# Designing a nanobody against relaxosome protein TraY

Target, relaxosome protein TraY from Gammaproteobacteria: MRRMTTRPALGPCVSFKLDEDTHLKLVNAKERSGRSKAGEVVLRVKDHLLRYPDFYPTVTYKSVSFGPVVMARFDEDTNKKLIAAKNKSNRSKSHEVYLRLKAHLFEFPDFYSSEVEVIRRSVSET

Starting nanobody, numbered sequentially along the chain: QVQLQESGGGLVQAGGSLRLSCAASGNKFSIAVLGWYRQAPGKEREFVAAISRRGSIEYADSVKGRFTISRDNAKNTVYLQMNSLKPEDTAVYYCASISVGYWGQGTQVTVSS

Structure prediction before any mutation:
């Protein structure tokens, strides 16, 4: 448990490039939230994995060849879900994170921890 | 399972207007992001517009200023108001549940000169 005296190990670093539009949305979102860029990525991907354990969007954008590099490390639970999802989608881990982040930024231009709590409470009603 | 039912397609003269509708049903995640794609004869399917339950909107450059996407969350219905139609807008228009990759049957829009 993350709140215990023993700190859980973080997973390996995931590195990926962003297209210009997605990067702008991420920077604007992190400026408004006060988080680091990496913190914004982690929170959003964790939330997206809860909403869409498996993710098969109408368009699968290709990996970005040029653009700003973003890096993030995920907690053990999130990393396990991410690996499970990428294996089912047959995508790389980096590509899985990219697609999920891009989708999340569209749906939630701003995202705070209260939105994660609201979603978790309402999931049991569906 | 998500269900998408399009309506409102038809034949219209250039410069005219049409309003497409898409009634959607599914769980709150499968209908959270809805949109429209189109496919003209001999062309690849292309994005037109998307809207989230929270009101985030995106348009393809080719339709900005002419098309308006909206949704009624109480009815889970998405609309595409198409104004100033051009022959180049002739296509089958598909409603889509974007995050889960599901498509409707499509509705034909034909814009005559």
């Amino acid at each position: 448990m993350r709140r215990m005296t023993t700190r859980p190990a973080l997973g390996p670093c995931v590195s990926f490039k962003l297209d210009e539009d997605t990067h702008l949305k991420l920077v604007n979102a992190k400026e408004r939230s006060g988080r680091s860029k990496a913190g914004e990525v982690v929170l959003r991907v964790k939330d997206h994995l809860l909403r869409y354990p498996d993710f098969y969007p109408t368009v699968t954008y290709k990996s970005v060849s040029f653009g700003p590099v973003v890096m993030a490390r995920f907690d053990e639970d999130t990393n396990k879900k991410l690996i499970a999802a990428k294996n089912k989608s047959n995508r790389s881990k980096s590509h899985e994170v990219y697609l999920r982040l891009k989708a999340h930024l569209f749906e939630f231009p701003d995202f705070y921890s209260s939105e994660v709590e609201v979603i978790r409470r309402s999931v049991s009603e569906t | 399972q998500v269900q998408l039912q399009e309506s409102g397609g038809g034949l219209v003269q250039a410069g005219g207007s049409l309003r497409l509708s898409c009634a959607a049903s599914g769980n709150k995640f499968s209908i959270a992001v809805l949109g429209w794609y189109r496919q003209a004869p001999g062309k690849e399917r292309e994005f037109v517009a998307a809207i989230s339950r929270r009101g985030s909107i995106e348009y393809a450059d080719s339709v900005k200023g002419r098309f308006t996407i909206s949704r009624d969350n109480a009815k889970n219905t998405v609309y595409l108001q198409m104004n100033s139609l051009k022959p180049e807008d002739t296509a089958v228009y598909y409603c889509a549940s974007i995050s889960v990759g599901y498509w409707g049957q499509g509705t034909q829009v034909t814009v005559s000169s």

All structures and binding effects here are computer predictions, not measurements.

## Candidate 1

Would changing the binder's lysine 28 to leucine, serine 56 to valine and isoleucine 57 to leucine weaken or strengthen binding?

Weaken it greatly, by prediction, and no reliable pose emerges. In the starting design, Ser56 in CDR2 rests against target Phe106 and hydrogen-bonds to its backbone, while Lys28 and Ile57 make little or no contact. Valine has no hydroxyl to offer, which makes position 56 the plausible cause, though it is not tested alone. The starting design remains the incumbent, the best so far.

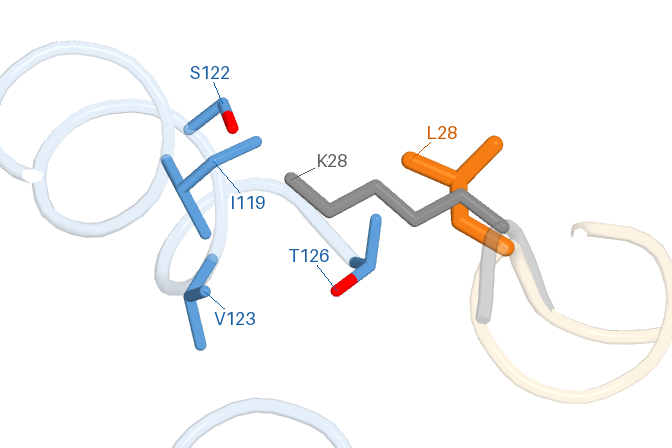
Lysine 28 to leucine, laid onto the earlier pose near target Ile119, Ser122 and Val123, with the old side chain gray, the new one orange and target residues blue. Here and below, any dashes link polar atoms that lie close in one sampled model; the description keeps to bonds found in a majority of the models.

## Candidate 2

True or false: changing arginine 54 to lysine, isoleucine 57 to methionine and tyrosine 102 to serine would outperform the incumbent.

False, the two are predicted to roughly tie. Lys54 keeps arginine's positive charge and its contact with target Phe108. Positions 57 and 102 still only graze target Phe106 and Thr58, respectively. Binder Ser52 gains a contact with Phe106, to no evident benefit, and the incumbent stays.

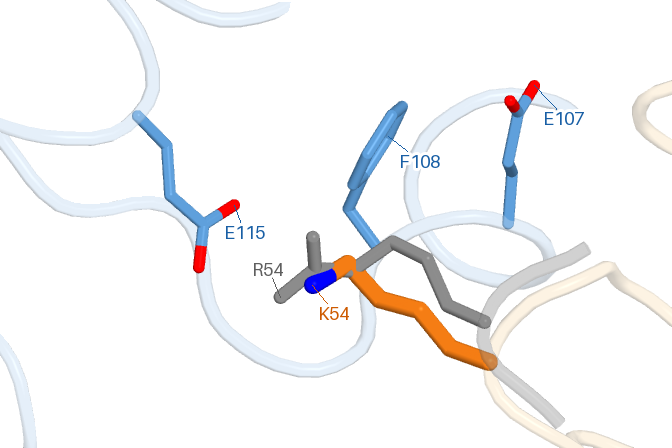
Arginine 54 to lysine, beside target Glu107, Phe108 and Glu115.

## Candidate 3

Is the combination of lysine 28 to arginine, isoleucine 98 to valine and tyrosine 102 to arginine a gain or a loss for binding?

A gain, in the model. Val98 in CDR3 keeps the backbone hydrogen bond to target Thr58, Arg102 brushes that residue as tyrosine did, and Arg28 has no steady partner. These unchanged contacts do not explain the improvement. All three substitutions carry forward into the new incumbent.

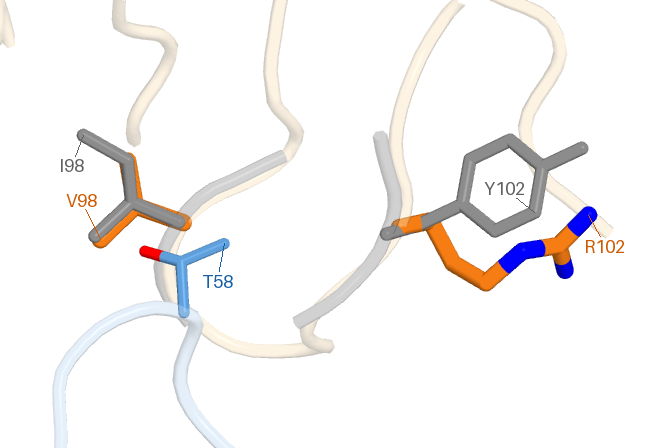
Isoleucine 98 to valine and tyrosine 102 to arginine, beside target Thr58.

## Candidate 4

Could glycine 101 to isoleucine, with arginine 102 to glutamine, give the binder a tighter hold?

No, the computed hold is far looser, with no convincing pose. The incumbent's Gly101 forms a backbone hydrogen bond with target Tyr56, whereas Arg102 is peripheral. Glycine permits close approaches and backbone angles that branched isoleucine resists, so crowding at 101 is a reasonable suspicion. Neither substitution is kept.

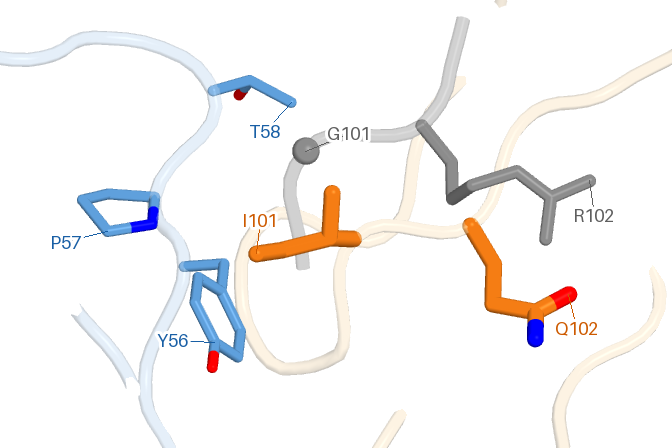
Glycine 101 to isoleucine and arginine 102 to glutamine, near target Tyr56, Pro57 and Thr58.

## Candidate 5

After glutamate 58 to glutamine, serine 97 to alanine and serine 99 to methionine, does binding go down?

No, it is predicted to go up. Ser99 reached only target Tyr52, but Met99 also packs against Phe55 and Ala103. A long, flexible, nonpolar side chain suits this hydrophobic patch and may supply the gain, although it is not isolated. Binder Gln58 sheds a negative charge while staying on target Phe106, and Ala97 still skims target Thr58. This candidate becomes the incumbent.

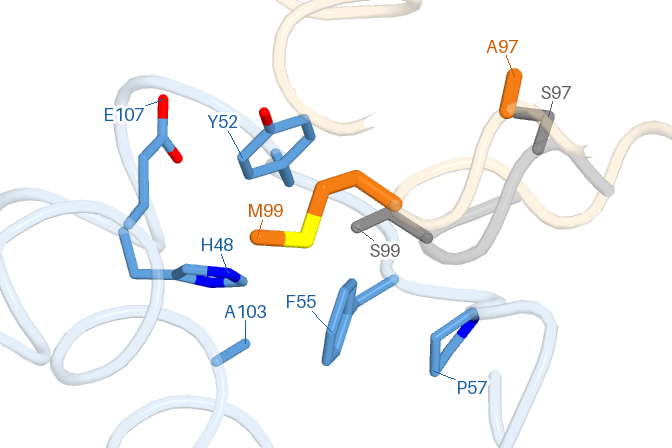
Serine 99 to methionine and serine 97 to alanine, with target Tyr52, Phe55 and Ala103 among the residues drawn.

## Candidate 6

Suppose only improvements in binding are worth making. Does phenylalanine 29 to arginine, with isoleucine 57 to threonine and valine 98 to leucine, qualify?

It does not; predicted binding falls sharply. Arg29 in CDR1 retains the contacts with target Arg51 and Tyr52, including the backbone hydrogen bond, but replaces an aromatic ring with a positive charge beside another arginine. Thr57 remains marginal, and Leu98 keeps its backbone bond to target Thr58. Binder Val100 loses its packing on Tyr52, hinting that CDR3 shifts. The incumbent stands.

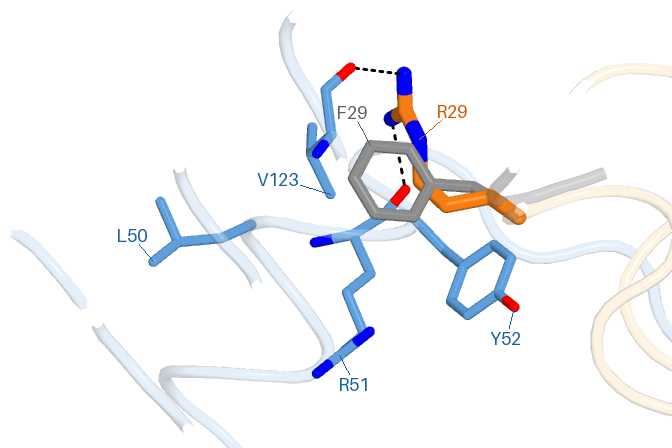
Phenylalanine 29 to arginine, near target Leu50, Arg51 and Tyr52.

## Candidate 7

Would phenylalanine 29 to arginine, isoleucine 57 to threonine and arginine 102 to tyrosine make binding weaker or stronger?

Weaker, most likely, so none is kept. All three positions retain their partners, with Arg29 again beside target Arg51, where like charges may repel. This candidate differs from the previous one only at 98 and 102, and its milder loss suggests that Leu98 is costly, or possibly that Tyr102 compensates.

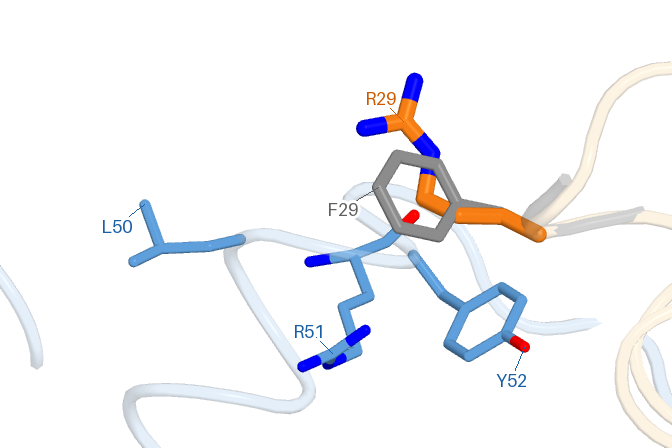
Phenylalanine 29 to arginine, with target Leu50, Arg51 and Tyr52.

## Candidate 8

True or false: arginine 53 to proline, glycine 101 to arginine and arginine 102 to asparagine would together beat the incumbent.

False, the candidate is expected to fall far short and is set aside. Arg101 keeps the backbone bond to target Tyr56, packs along Tyr56, Pro57 and Thr58, and adds a hydrogen bond to the Pro57 backbone. Pro53 newly grazes target Glu107, and Asn102 stays peripheral. The extra contacts do not account for the loss, which may reflect strain from replacing glycine or from a rigid proline in CDR2.

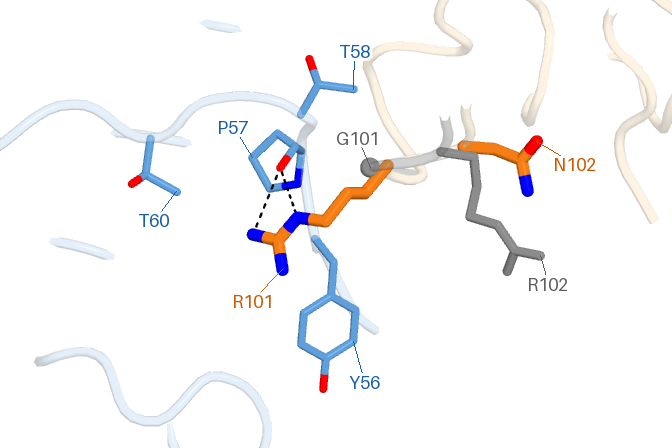
Glycine 101 to arginine and arginine 102 to asparagine, near target Tyr56, Pro57 and Thr58.

## Candidate 9

Do alanine 50 to glutamine and arginine 54 to glutamine amount to a gain or a loss?

A predicted gain, and both enter the incumbent. These CDR2 positions keep their partners, target Phe106 for Gln50 and Phe108 for Gln54. Glutamine offers more surface than alanine to lay against a ring, while at 54 it preserves the contact without a charge. Either effect could help, and this pair does not separate them.

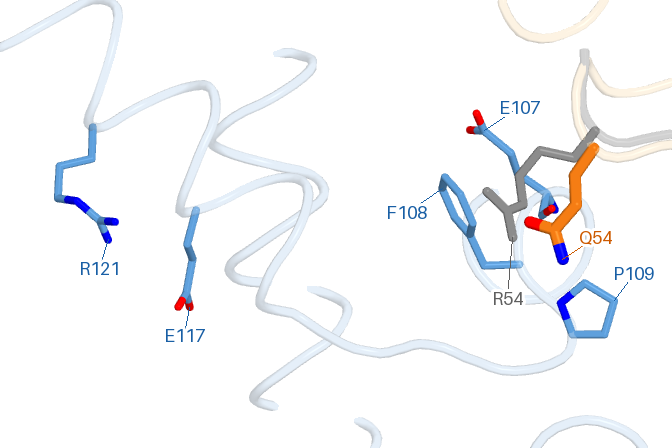
Arginine 54 to glutamine, near target Glu107, Phe108 and Pro109.

## Candidate 10

Could phenylalanine 29 to arginine, glutamine 50 to alanine and isoleucine 57 to threonine tighten the hold?

No, the modelled hold is looser. The incumbent's Phe29 now also packs against target Arg120, a contact Arg29 lacks, plausibly because a ring sits more comfortably among arginines than another positive charge does. Ala50 still meets target Phe106 and Thr57 still grazes it, but the binder's framework Tyr37 loses target Val59. The incumbent is unchanged.

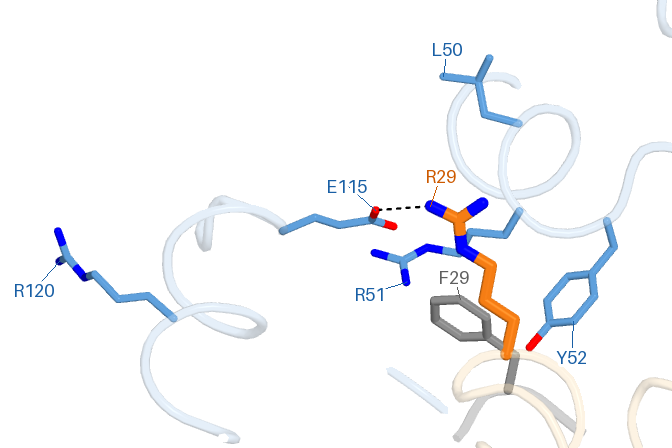
Phenylalanine 29 to arginine, near target Arg51, Tyr52 and Arg120.

## Candidate 11

With glutamine 50 to alanine, glutamine 54 to glycine and methionine 99 to tryptophan, does binding decline?

Yes, steeply, according to the prediction. Trp99 keeps methionine's partners, adds target Pro57 and Glu107, and hydrogen-bonds to the latter. Meanwhile Ala50 and Gly54 lose steady contact with target Phe106 and Phe108. The shortened side chains may give up too much, or the bulky indole may push CDR2 away. None carries forward.

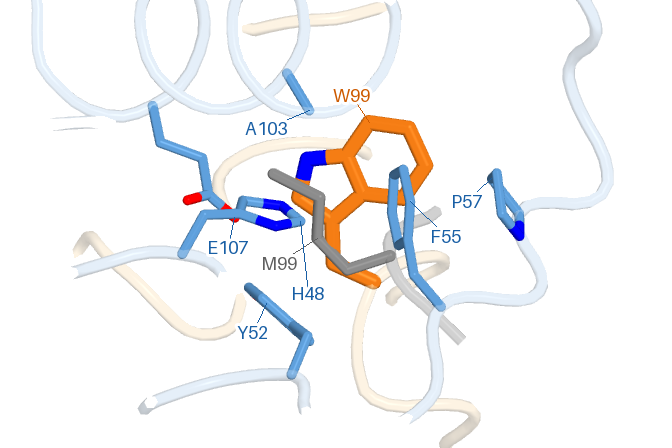
Methionine 99 to tryptophan, among target Tyr52, Phe55, Pro57, Ala103 and Glu107.

## Candidate 12

If only better binders make the cut, does arginine 28 to tryptophan, with alanine 97 to histidine, get through?

It does not; computed binding drops heavily. Trp28 loses arginine's faint contact with target Ile119, and His97 only skims target Thr58. The larger changes lie elsewhere: binder Phe29 loses its packing on target Arg51 and Tyr52, along with its backbone bond. Binder Ser52 gains target Phe106, and binder Arg53 forms a salt bridge with target Glu107 but nears the like-charged Arg51. The added bulk seems to shift the pose at the expense of CDR1.

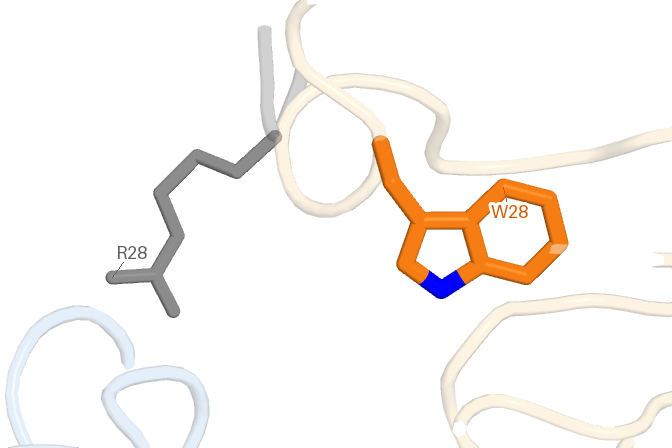
Arginine 28 to tryptophan, with the old binder laid onto the new pose and no target residue close enough to draw.

## Candidate 13

Would valine 33 to alanine, serine 52 to arginine and glycine 101 to phenylalanine leave binding weaker or stronger?

Far weaker, the model suggests, and it finds no dependable pose. Each substitution alters an established contact: Val33 with target Phe106 and Glu107, Ser52 with Glu107, and Gly101 with Tyr56. Alanine may leave a gap, while the two large side chains may crowd sites held by small ones. The incumbent stays.

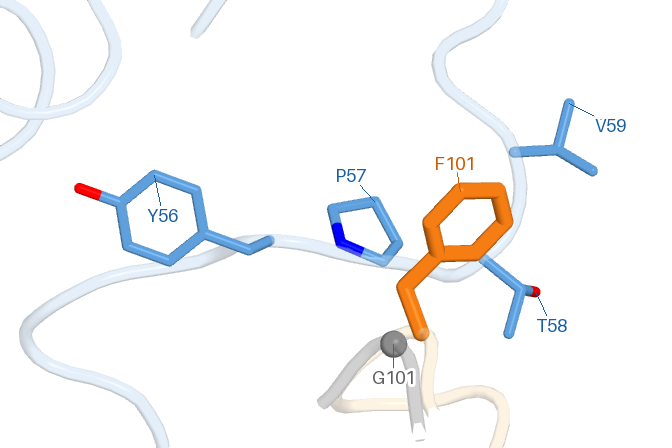
Glycine 101 to phenylalanine, laid onto the earlier pose near target Tyr56, Pro57, Thr58 and Val59.

## Candidate 14

True or false: arginine 28 to lysine, valine 33 to aspartate and serine 56 to lysine would improve on the incumbent.

False, the candidate is predicted to do much worse and cannot be placed with confidence. Lys28 merely restores the starting residue at the interface's edge. Asp33, however, would put a negative charge by target Glu107, and Lys56 removes the small hydroxyl side chain beside the Phe106 backbone. These two are the likelier causes, and nothing is kept.

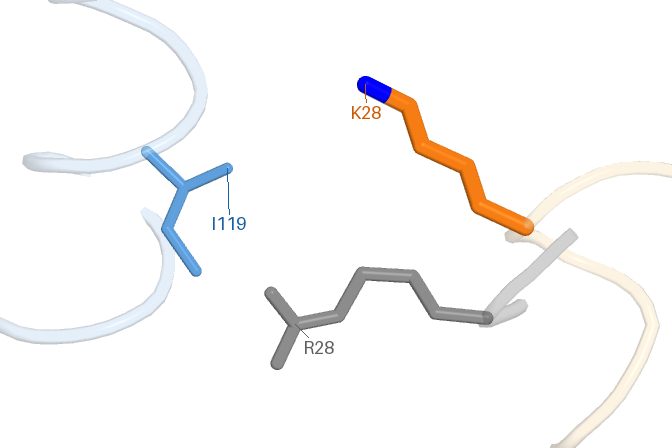
Arginine 28 to lysine, laid onto the earlier pose near target Ile119.

## Candidate 15

Is phenylalanine 29 to arginine, with valine 98 to isoleucine, a gain or a loss?

A loss, by prediction. Arg29 keeps its contacts with target Arg51 and Tyr52 and adds a hydrogen bond to the Arg51 backbone, but gives up Arg120. Ile98 preserves the backbone bond to target Thr58. Since Arg29 also fares poorly alongside other substitutions, it is the likelier cause, and the incumbent holds.

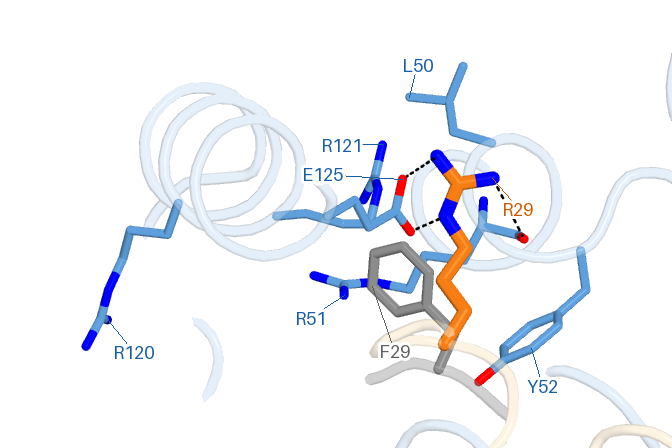
Phenylalanine 29 to arginine, near target Arg51, Tyr52, Arg120 and Glu125.

## Candidate 16

Could valine 33 to isoleucine, glutamine 58 to arginine and glycine 101 to valine strengthen the binder's grip?

No, the predicted grip is much weaker, with no trustworthy pose. Binder Val33 and Gln58 both rest on target Phe106, and Gly101 bonds to the Tyr56 backbone. All three replacements are larger and may overfill their sites. Valine at 101 echoes the earlier setbacks there, and the candidate is dropped.

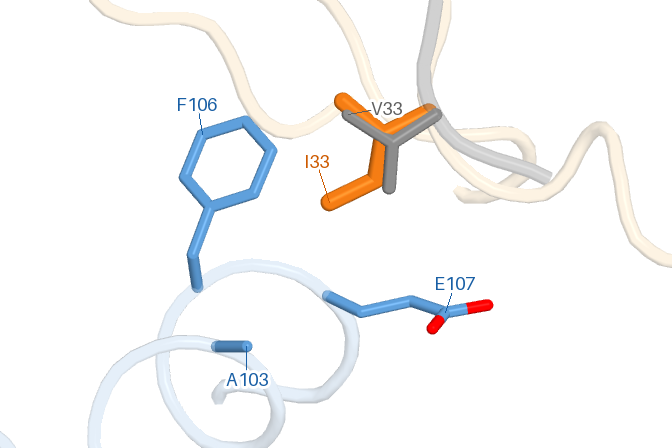
Valine 33 to isoleucine, laid onto the earlier pose near target Ala103, Phe106 and Glu107.

## Candidate 17

After arginine 28 to leucine, valine 33 to leucine and glutamine 54 to methionine, does binding fall?

Yes, it is expected to fall, so the incumbent remains. Leu33 keeps target Phe106 but loses Glu107, suggesting that valine's shape fits better. Leu28 trades a glancing contact with target Ile119 for equally faint ones with Ser122 and Val123, and Met54 stays on target Phe108.

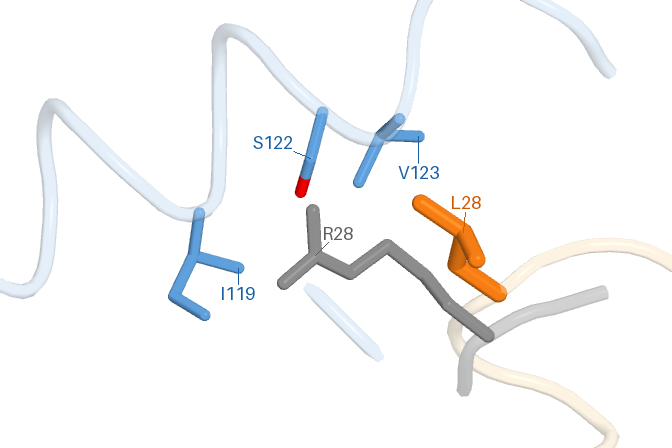
Arginine 28 to leucine, near target Ile119, Ser122 and Val123.

## What TraY wants from a binder

The best design is candidate 9: QVQLQESGGGLVQAGGSLRLSCAASGNRFSIAVLGWYRQAPGKEREFVAQISRQGSIQYADSVKGRFTISRDNAKNTVYLQMNSLKPEDTAVYYCAAVMVGRWGQGTQVTVSS

It differs from the start by Arg28, Gln50, Gln54, Gln58, Ala97, Val98, Met99 and Arg102. It is predicted to bind far better, with a confidently modelled interface.

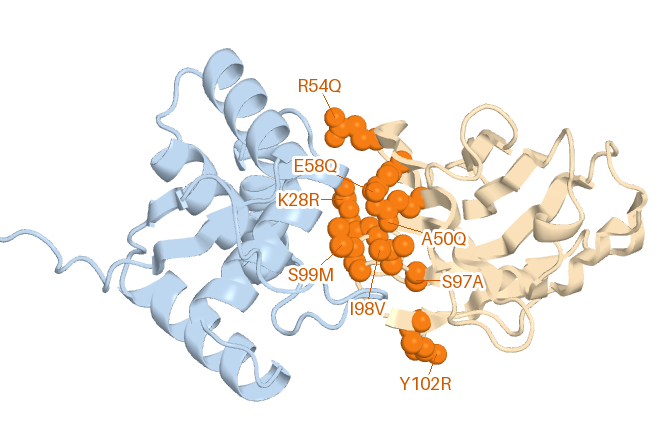
The final complex, with the target pale blue, the binder pale orange and side chains that differ from the start as orange spheres.

Because substitutions are always tested in groups, the preferences at single positions are inferences. Around target Phe106, Glu107 and Phe108, the predictions favor uncharged binder side chains: compact Val33, small polar Ser52 and Ser56, and glutamines at 50, 54 and 58. For the patch of target Tyr52, Phe55 and Ala103, they favor flexible, nonpolar Met99, with aromatic Phe29 against target Arg51, Tyr52 and Arg120.

Along target Tyr56 to Val59, they favor keeping the backbone hydrogen bonds of binder Val98 and Gly101, supported by framework Tyr37 and Trp103. Binder positions 28, 57 and 102 make little direct contact.

The predictions argue against arginine at 29, any side chain at 101, and replacing Val33 or Ser56. More tentatively, they disfavor extra bulk at 97 and 98. Added contacts, as with Trp99 and Arg101, are not enough on their own, and the favored designs keep CDR1, CDR2 and CDR3 seated together.